Student: The target is an HPt domain-containing protein from Clostridium.

Target sequence: MNFNCKYDIIGFSTDLGLSIKEISELYYELINELNLALLELKTLVDGQDYTKIQNIIHNIKGVSGNYRINDIYNETTRINDLLSSNDYSTLKKDLTNLFAICIDAQNEIRFFFEQALKIKLLI

Starting nanobody, numbered sequentially along the chain: QLQLVESGGGLVQAGGSLRLSCTASGSYDFLGWFRQGPGKEREFVAYISLRFNRTYYADSVKGRFTISRDNAKNTLYLQMNSLKSEDTAVYYCAAIRFGPEKSIRVWGKGTRVTVSS

A model of the two together, with the target as the first chain:
Amino acid sequence: MNFNCKYDIIGFSTDLGLSIKEISELYYELINELNLALLELKTLVDGQDYTKIQNIIHNIKGVSGNYRINDIYNETTRINDLLSSNDYSTLKKDLTNLFAICIDAQNEIRFFFEQALKIKLLI
Amino acid sequence: QLQLVESGGGLVQAGGSLRLSCTASGSYDFLGWFRQGPGKEREFVAYISLRFNRTYYADSVKGRFTISRDNAKNTLYLQMNSLKSEDTAVYYCAAIRFGPEKSIRVWGKGTRVTVSS
């Protein structure tokens, strides 16, 4: 049975040698970490603490790459490169777009596990 | 250089306890234990997610086994209590580094645990 998801969750499960149930707990922790990071970014979006913003972006980039969340990885890579060049001209717009991408990614991941495990997630 | 060395295996009576150790050097995202029983495929036992500092267990060992890590000694432990004959296996330490298209898993040489009735 194939469940449609734009992320390679099945490949991740196969490479780690863990069942879908076993890797689901890793993805729940990922979702929780993303939510905390987004809340912190929202407090910073209108300020000029670019170092703190970049630290959070770099963290999201790393974890999204590891979990093969390609759209988050690509956007955080782009934002991180701009921050490294001290280019803040589109930062607020870029962070707003990142928020939308992250929310969509969480919904995709939650739906995949709800279908694959026949459960209902409250997160 | 990735190196994993297990120790602590042996013969133990059912209901007994053993503590396995694994010295792991290098950079990893997961450290964990897998096992392979006679005539069986290698199966997951327990792991630590280094990013989340969280532990996870296979259902068959929950409540009986405890995984832990000593960061100062780069040593991973598996405390095995209330051992059963079905726990008889070669136990492997594993280190996993995630990648965007594949993950790399490095195995130790294994340490044999035999649980007699």
């Amino acid at each position: 049975m194939n469940f449609n998801c734009k992320y390679d969750i099945i490949g991740f499960s196969t490479d780690l040698g863990l069942s879908i149930k076993e890797i689901s707990e890793l993805y729940y922790e990922l979702i929780n970490e993303l939510n905390l990071a987004l809340l912190e970014l929202k407090t910073l979006v209108d300020g000029q603490d670019y170092t703190k913003i970049q630290n959070i972006i770099h963290n999201i980039k790393g974890v999204s790459g590891n979990y093969r969340i390609n759209d988050i990885y690509n956007e955080t890579t782009r934002i991180n490169d701009l921050l490294s060049s001290n280019d803040y001209s589109t930062l607020k717009k870029d962070l707003t777009n990142l928020f939308a991408i992250c929310i969509d990614a969480q919904n995709e991941i939650r739906f995949f596990f709800e279908q694959a495990l026949k459960i209902k997630l409250l997160i | 250089q990735l190196q994993l060395v297990e120790s602590g295996g042996g013969l133990v009576q059912a209901g007994g306890s053993l503590r396995l150790s694994c010295t792991a050097s290098g950079s990893y995202d997961f450290l964990g234990w897998f096992r392979q029983g006679p005539g069986k495929e290698r199966e997951f036992v327990a792991y630590i997610s280094l990013r989340f500092n969280r532990t996870y267990y296979a259902d068959s060992v929950k409540g009986r086994f405890t995984i832990s890590r000593d960061n100062a000694k780069n040593t991973l432990y598996l405390q095995m209590n209330s051992l059963k004959s079905e726990d008889t296996a070669v136990y492997y330490c594993a280190a996993i580094r995630f990648g965007p298209e594949k993950s790399i898993r490095v195995w130790g040489k294994g340490t044999r645990v035999t649980v007699s009735s």

Tutor: None of these binders has been made or tested, so every structure and binding outcome is a prediction.

Student: How does the first round go, with binder phenylalanine 30 to glutamate and arginine 54 to asparagine?

Tutor: It comes out far behind the starting design in the prediction. Binder Phe30 originally rests against target Leu16 and Leu26, and binder Arg54 forms a salt bridge with target Glu29. The variant cannot be placed reliably. A charge beside leucines and the loss of a charge pair are both plausible costs.

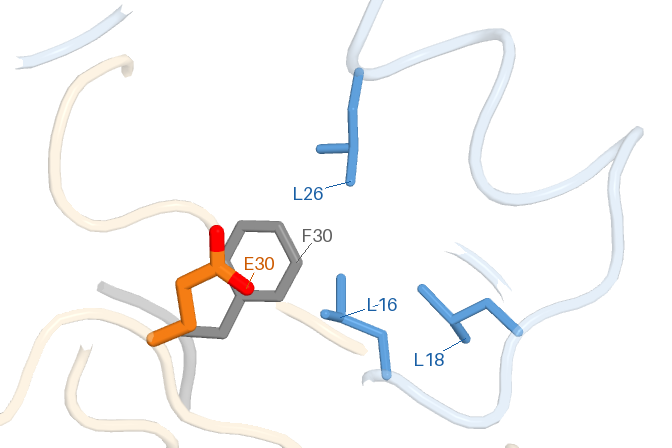
Phenylalanine 30 to glutamate, overlaid on the earlier pose, with the old side chain gray, the new one orange, and target Leu16, Leu18 and Leu26 blue. The close-ups each come from a single predicted structure, whose polar contacts are dashed; some don't hold up in repeat predictions, and the text doesn't count them.

Student: What about arginine 54 to lysine with isoleucine 96 to valine?

Tutor: The prediction puts that about level, so the start remains the running best. Lysine keeps the salt bridge to target Glu29, and valine, one carbon smaller than isoleucine, still reaches target Leu16. Both swaps preserve the local chemistry.

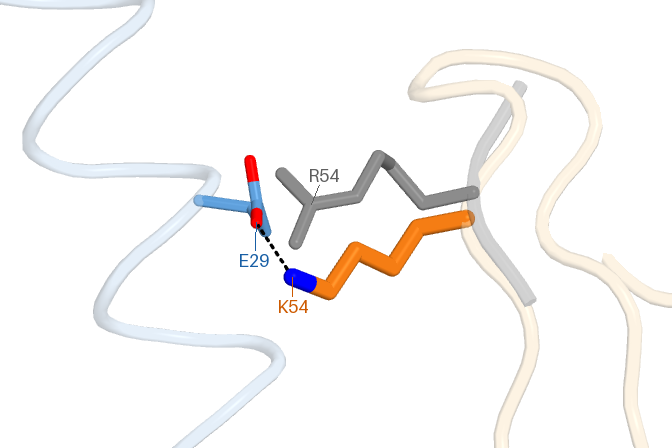
Arginine 54 to lysine, beside target Glu29.

Student: And tyrosine 56 to lysine with glutamate 101 to histidine?

Tutor: That pair comes out behind in the prediction. Binder Tyr56 lies against target Glu25 and Leu26, whereas binder Glu101 only grazes target Asp15 and Arg68. Losing the ring's broad surface may matter more, but the variant has no dependable pose to check that against.

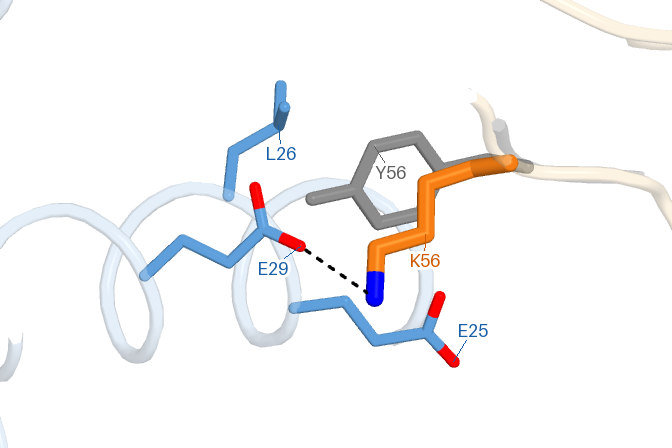
Tyrosine 56 to lysine, near target Glu25, Leu26 and Glu29.

Student: What happens with phenylalanine 52 to tryptophan and phenylalanine 98 to leucine?

Tutor: This design comes out far ahead in the prediction and becomes the running best. Like the phenylalanine, binder Trp52 touches target Glu29 and Tyr67, but it also reaches Leu26 and Leu30 and hydrogen-bonds to Glu33. Its larger ring and NH donor seem suited to this mix of greasy and acidic helix residues.

Binder Leu98 keeps target Phe12, Asn66 and Tyr67 but lets go of Leu16. Elsewhere, binder Pro100 meets target Gly65, and binder Ser103 loses its backbone hydrogen bond to target Asp15. The two swaps arrive together, so neither can take sole credit.

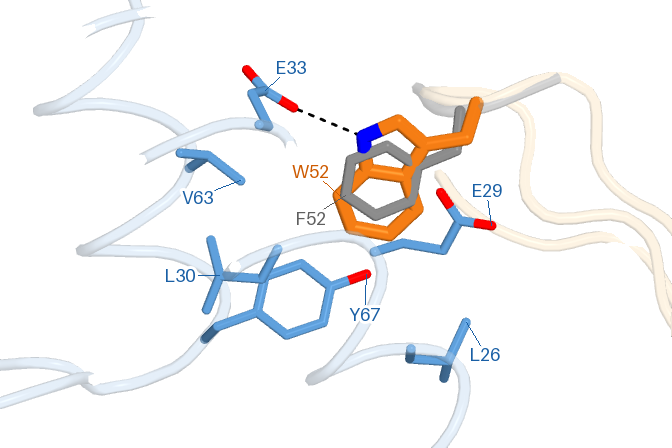
Phenylalanine 52 to tryptophan, among target Leu26, Glu29, Leu30, Glu33, Val63 and Tyr67.

Student: From there, what do tryptophan 52 to histidine and isoleucine 96 to leucine do?

Tutor: They land far behind in the prediction. Histidine retains the hydrogen bond to target Glu33 but none of tryptophan's packing, which suggests that the bond alone is insufficient. Binder Leu96 still meets target Leu16, while binder Leu98 loses target Tyr67.

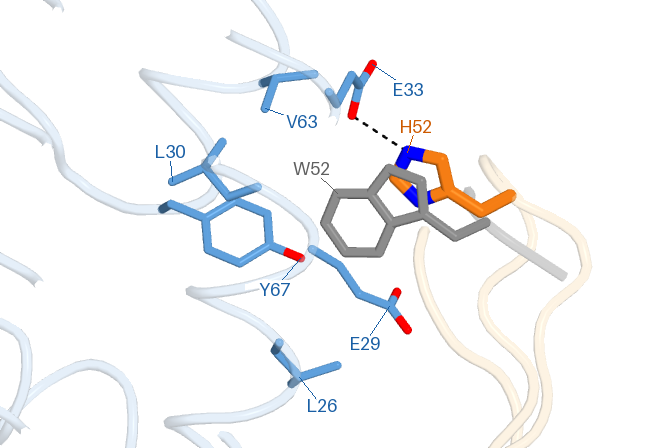
Tryptophan 52 to histidine, with target Leu26, Leu30, Glu33 and Tyr67.

Student: How about arginine 54 to tyrosine with arginine 105 to leucine?

Tutor: In the prediction, that falls far behind the running best. Binder Tyr54 touches target Glu29 and Leu36 but cannot form the salt bridge. Binder Leu105 touches target Leu16 and Leu18 but lacks arginine's hydrogen bond to the Leu16 backbone. The pose shifts, separating binder Arg51 from target Glu33. New contacts, including a salt bridge from binder Arg42 to target Glu22, apparently fail to compensate.

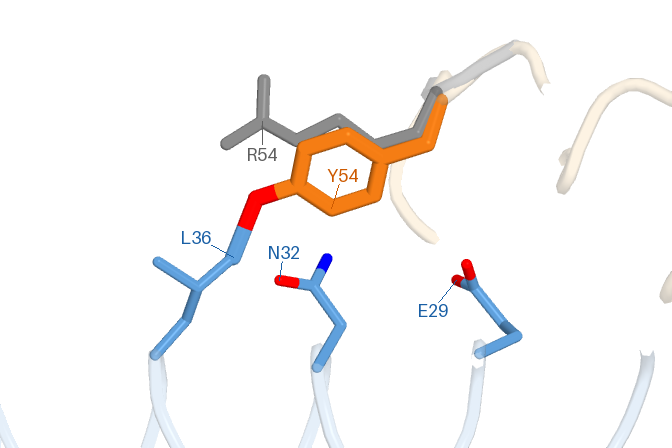
Arginine 54 to tyrosine, with the old binder overlaid on the new pose, near target Glu29, Asn32 and Leu36.

Student: What does proline 100 to histidine do?

Tutor: It comes out roughly even in the prediction, and proline stays. Histidine trades contact with target Gly65 for Tyr73, and binder Ser103 regains its backbone bond to target Asp15. This loop position seems to have some latitude.

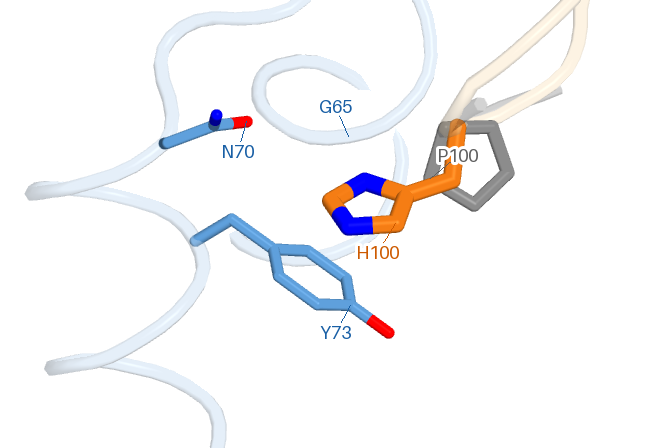
Proline 100 to histidine, near target Gly65, Asn70 and Tyr73.

Student: And leucine 98 to aspartate with glycine 99 to aspartate?

Tutor: The prediction leaves that variant far behind. Binder Leu98 normally nestles against target Phe12, Asn66 and Tyr67, while binder Gly99 skims target Gly65 and Asn66. No trustworthy pose emerges with the aspartates. Burying a charge against aromatic rings is probably costly, and replacing glycine may also strain the loop.

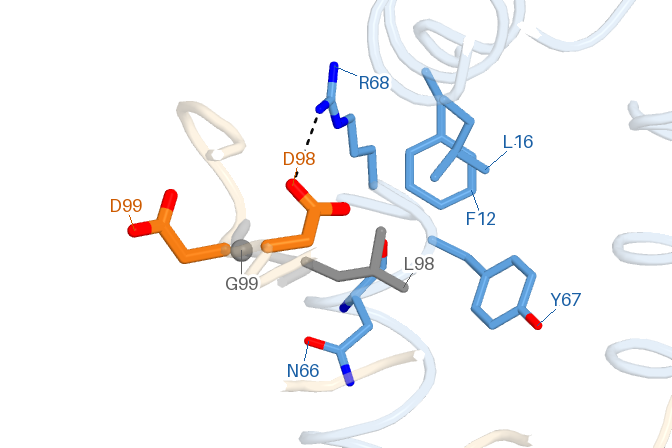
Leucine 98 to aspartate and glycine 99 to aspartate, with target Phe12, Leu16, Asn66, Tyr67 and Arg68.

Student: Where does aspartate 29 to tyrosine with tryptophan 52 to asparagine land?

Tutor: Far behind in the prediction. Binder Tyr29 settles against target Asn66 and Tyr67, where aspartate only brushes Asn66. But binder Asn52 hardly reaches target Glu33 and gives up all of tryptophan's packing, the likelier cause. Binder Arg51 also loses its hydrogen bond to target Asn59, and new salt bridges to target Lys21 and Glu25 do not rescue the design.

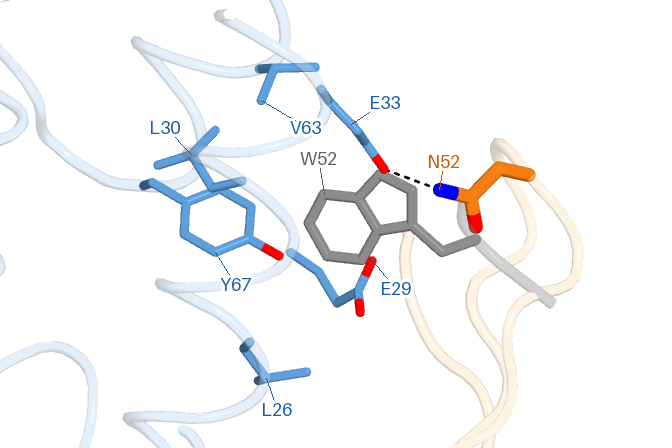
Tryptophan 52 to asparagine, among target Leu26, Glu29, Leu30, Glu33 and Tyr67.

Student: Suppose aspartate 29 to tyrosine comes with arginine 105 to glycine instead?

Tutor: This pairing also comes out far behind in the prediction. Glycine has no side chain to replace binder Arg105, which lies along target Leu16 and bonds to its backbone. The variant's placement is uncertain, though, and binder Tyr29 could share the blame.

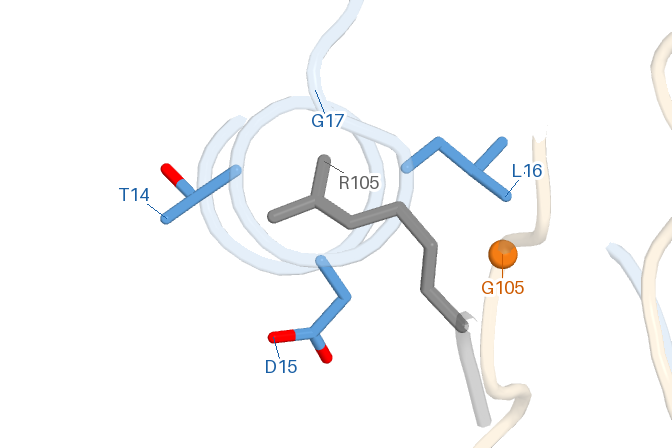
Arginine 105 to glycine, beside target Thr14, Asp15, Leu16 and Gly17.

Student: What about phenylalanine 30 to tryptophan?

Tutor: That swap alone puts the design far behind in the prediction. Binder Phe30 spans target Leu16 and Leu26, whereas tryptophan loses both and touches Leu18. The larger ring probably cannot fit the same space.

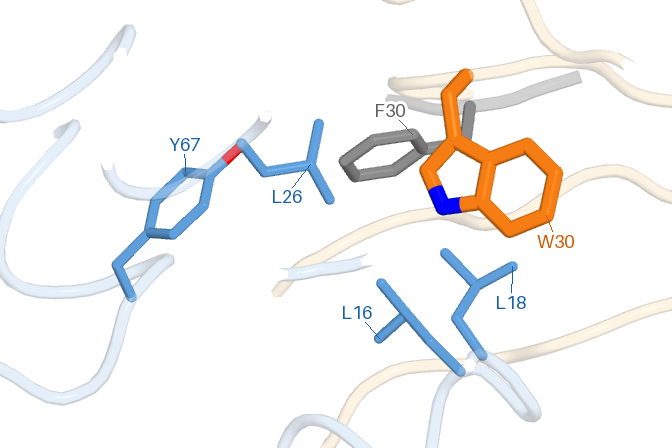
Phenylalanine 30 to tryptophan, with target Leu16, Leu18, Leu26 and Tyr67.

Student: How do arginine 54 to lysine and isoleucine 96 to valine fare on the current running best?

Tutor: Here they come out ahead in the prediction, and both are carried forward. Binder Lys54 pairs with target Glu29 and binder Val96 touches target Leu16, just as their predecessors do. Binder Ser103 recovers its backbone bond to target Asp15, but that also happens with binder His100 without a gain. The contacts do not really explain why a pair that is level on the starting design helps here.

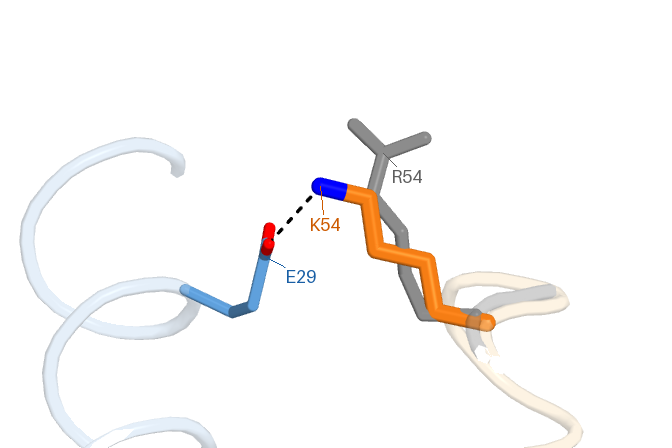
Arginine 54 to lysine, next to target Glu29.

Student: Then what of lysine 54 to histidine with serine 103 to threonine?

Tutor: The prediction places it behind the new running best. Histidine, usually uncharged, offers target Glu29 a hydrogen bond in place of a salt bridge. Binder Thr103 keeps the hydrogen bond to target Arg68 but drops the backbone bond to Asp15. Either loss could outweigh the additions, which include a salt bridge from binder Asp59 to target Lys21.

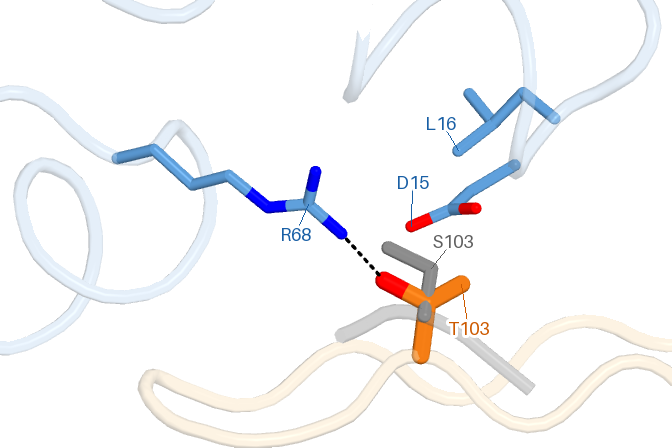
Serine 103 to threonine, near target Asp15, Leu16 and Arg68.

Student: And tryptophan 52 to isoleucine with glycine 99 to glutamate?

Tutor: That round ends far behind in the prediction. Of tryptophan's partners, binder Ile52 keeps only target Glu29, so being hydrophobic seems insufficient there. Binder Glu99, like glycine, makes only glancing contact. Binder Phe30 also loses target Leu16, and binder Arg51 loses target Asn59 and Val63.

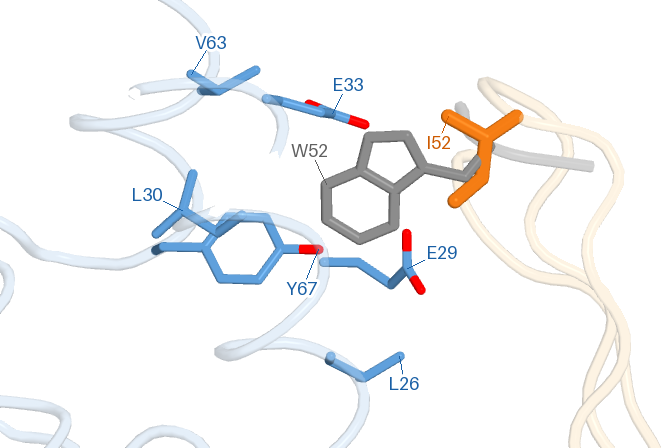
Tryptophan 52 to isoleucine, with target Leu26, Glu29, Leu30, Glu33 and Val63.

Student: What comes of arginine 51 to threonine with glycine 99 to tyrosine?

Tutor: It comes out behind in the prediction. Binder Arg51 forms a salt bridge with target Glu33, bonds to Asn59 and leans on Val63. Threonine, presumably too short, holds none of them, and binder Tyr99 adds little contact. Binder Trp52 gains packing against target Glu33 and Val63 but loses Leu26 and its hydrogen bond, so the effect appears to spread to neighbors.

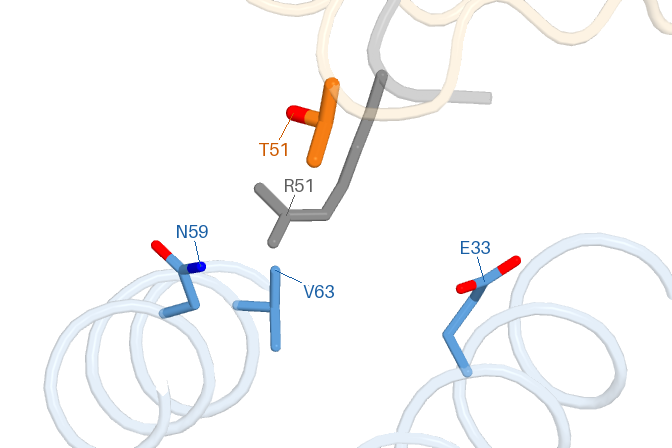
Arginine 51 to threonine, near target Glu33, Asn59 and Val63.

Student: How does phenylalanine 30 to leucine do?

Tutor: Leucine comes out ahead in the prediction and joins the running best. It keeps both target Leu16 and Leu26. Meanwhile binder Trp52, Leu98 and Pro100 gain target Val63, Leu16 and Tyr73 respectively, although binder Ser103 loses its backbone bond to target Asp15. A smaller hydrophobic side chain may let the surrounding loops settle closer, which would fit tryptophan's poor showing at this position.

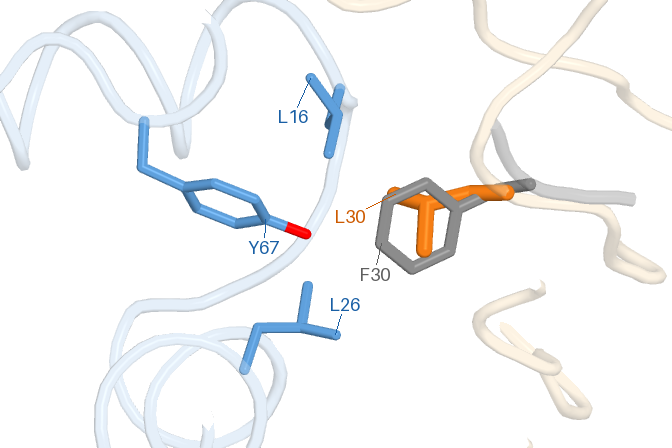
Phenylalanine 30 to leucine, with target Leu16, Leu26 and Tyr67.

Student: What about tryptophan 52 to tyrosine with arginine 105 to leucine?

Tutor: Those swaps fall behind in the prediction. Binder Tyr52 still touches target Glu29 and bonds to Glu33, but misses the target's Leu26, Leu30, Val63 and Tyr67. Binder Leu105 scarcely reaches target Leu16 and makes no bond to its backbone, while binder Tyr47 slips off target Leu26. Thinner packing at either swapped position could be responsible.

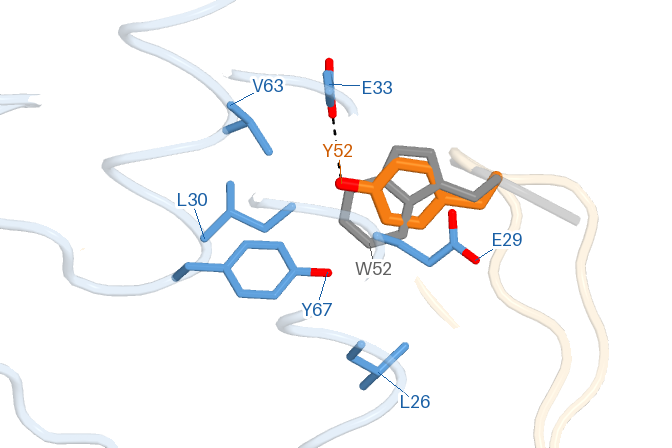
Tryptophan 52 to tyrosine, among target Leu26, Glu29, Leu30, Glu33, Val63 and Tyr67.

Student: Which design is best overall?

Tutor: The one carrying Leu30, Trp52, Lys54, Val96 and Leu98. It comes out far ahead of the start in the prediction, with a confidently modelled interface.

Its sequence: QLQLVESGGGLVQAGGSLRLSCTASGSYDLLGWFRQGPGKEREFVAYISLRWNKTYYADSVKGRFTISRDNAKNTLYLQMNSLKSEDTAVYYCAAVRLGPEKSIRVWGKGTRVTVSS

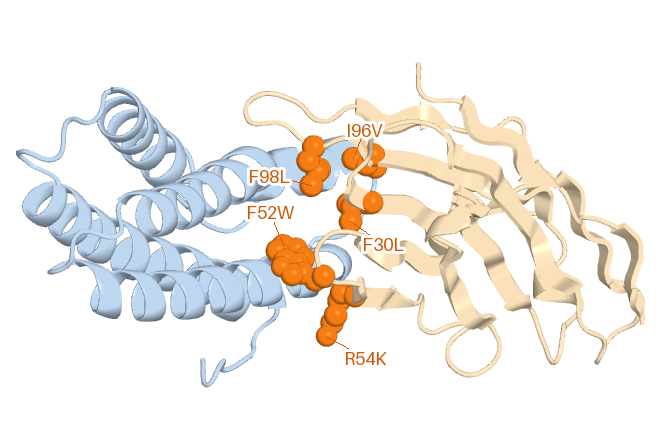
The whole final complex, with the target pale blue, the binder pale orange, and side chains that differ from the start as orange spheres.

Student: So what does this target want from a binder?

Tutor: The predictions favor closely fitted hydrophobic packing, flanked by positive charges that meet the target's glutamates. At binder position 52 they prefer tryptophan, which covers target Leu26, Leu30, Val63 and Tyr67 while bonding to Glu33. Every replacement falls behind, though each comes with a second swap. The cleanest evidence is at binder position 30, where leucine beats phenylalanine and tryptophan trails far behind. Modest hydrophobic side chains, binder Val96 and Leu98, complete the cover over target Leu16 and Phe12.

Around that core, the predictions favor binder Arg51 facing target Glu33, lysine or arginine at binder position 54 facing target Glu29, and binder Arg105 reaching the backbone of target Leu16. They also favor keeping binder Tyr56 and Ser103, while position 100 accepts proline or histidine. They disfavor designs that put acids at binder positions 30 or 98, add bulk at 30, shrink 52, or remove the positive side chains at 51, 54 or 105.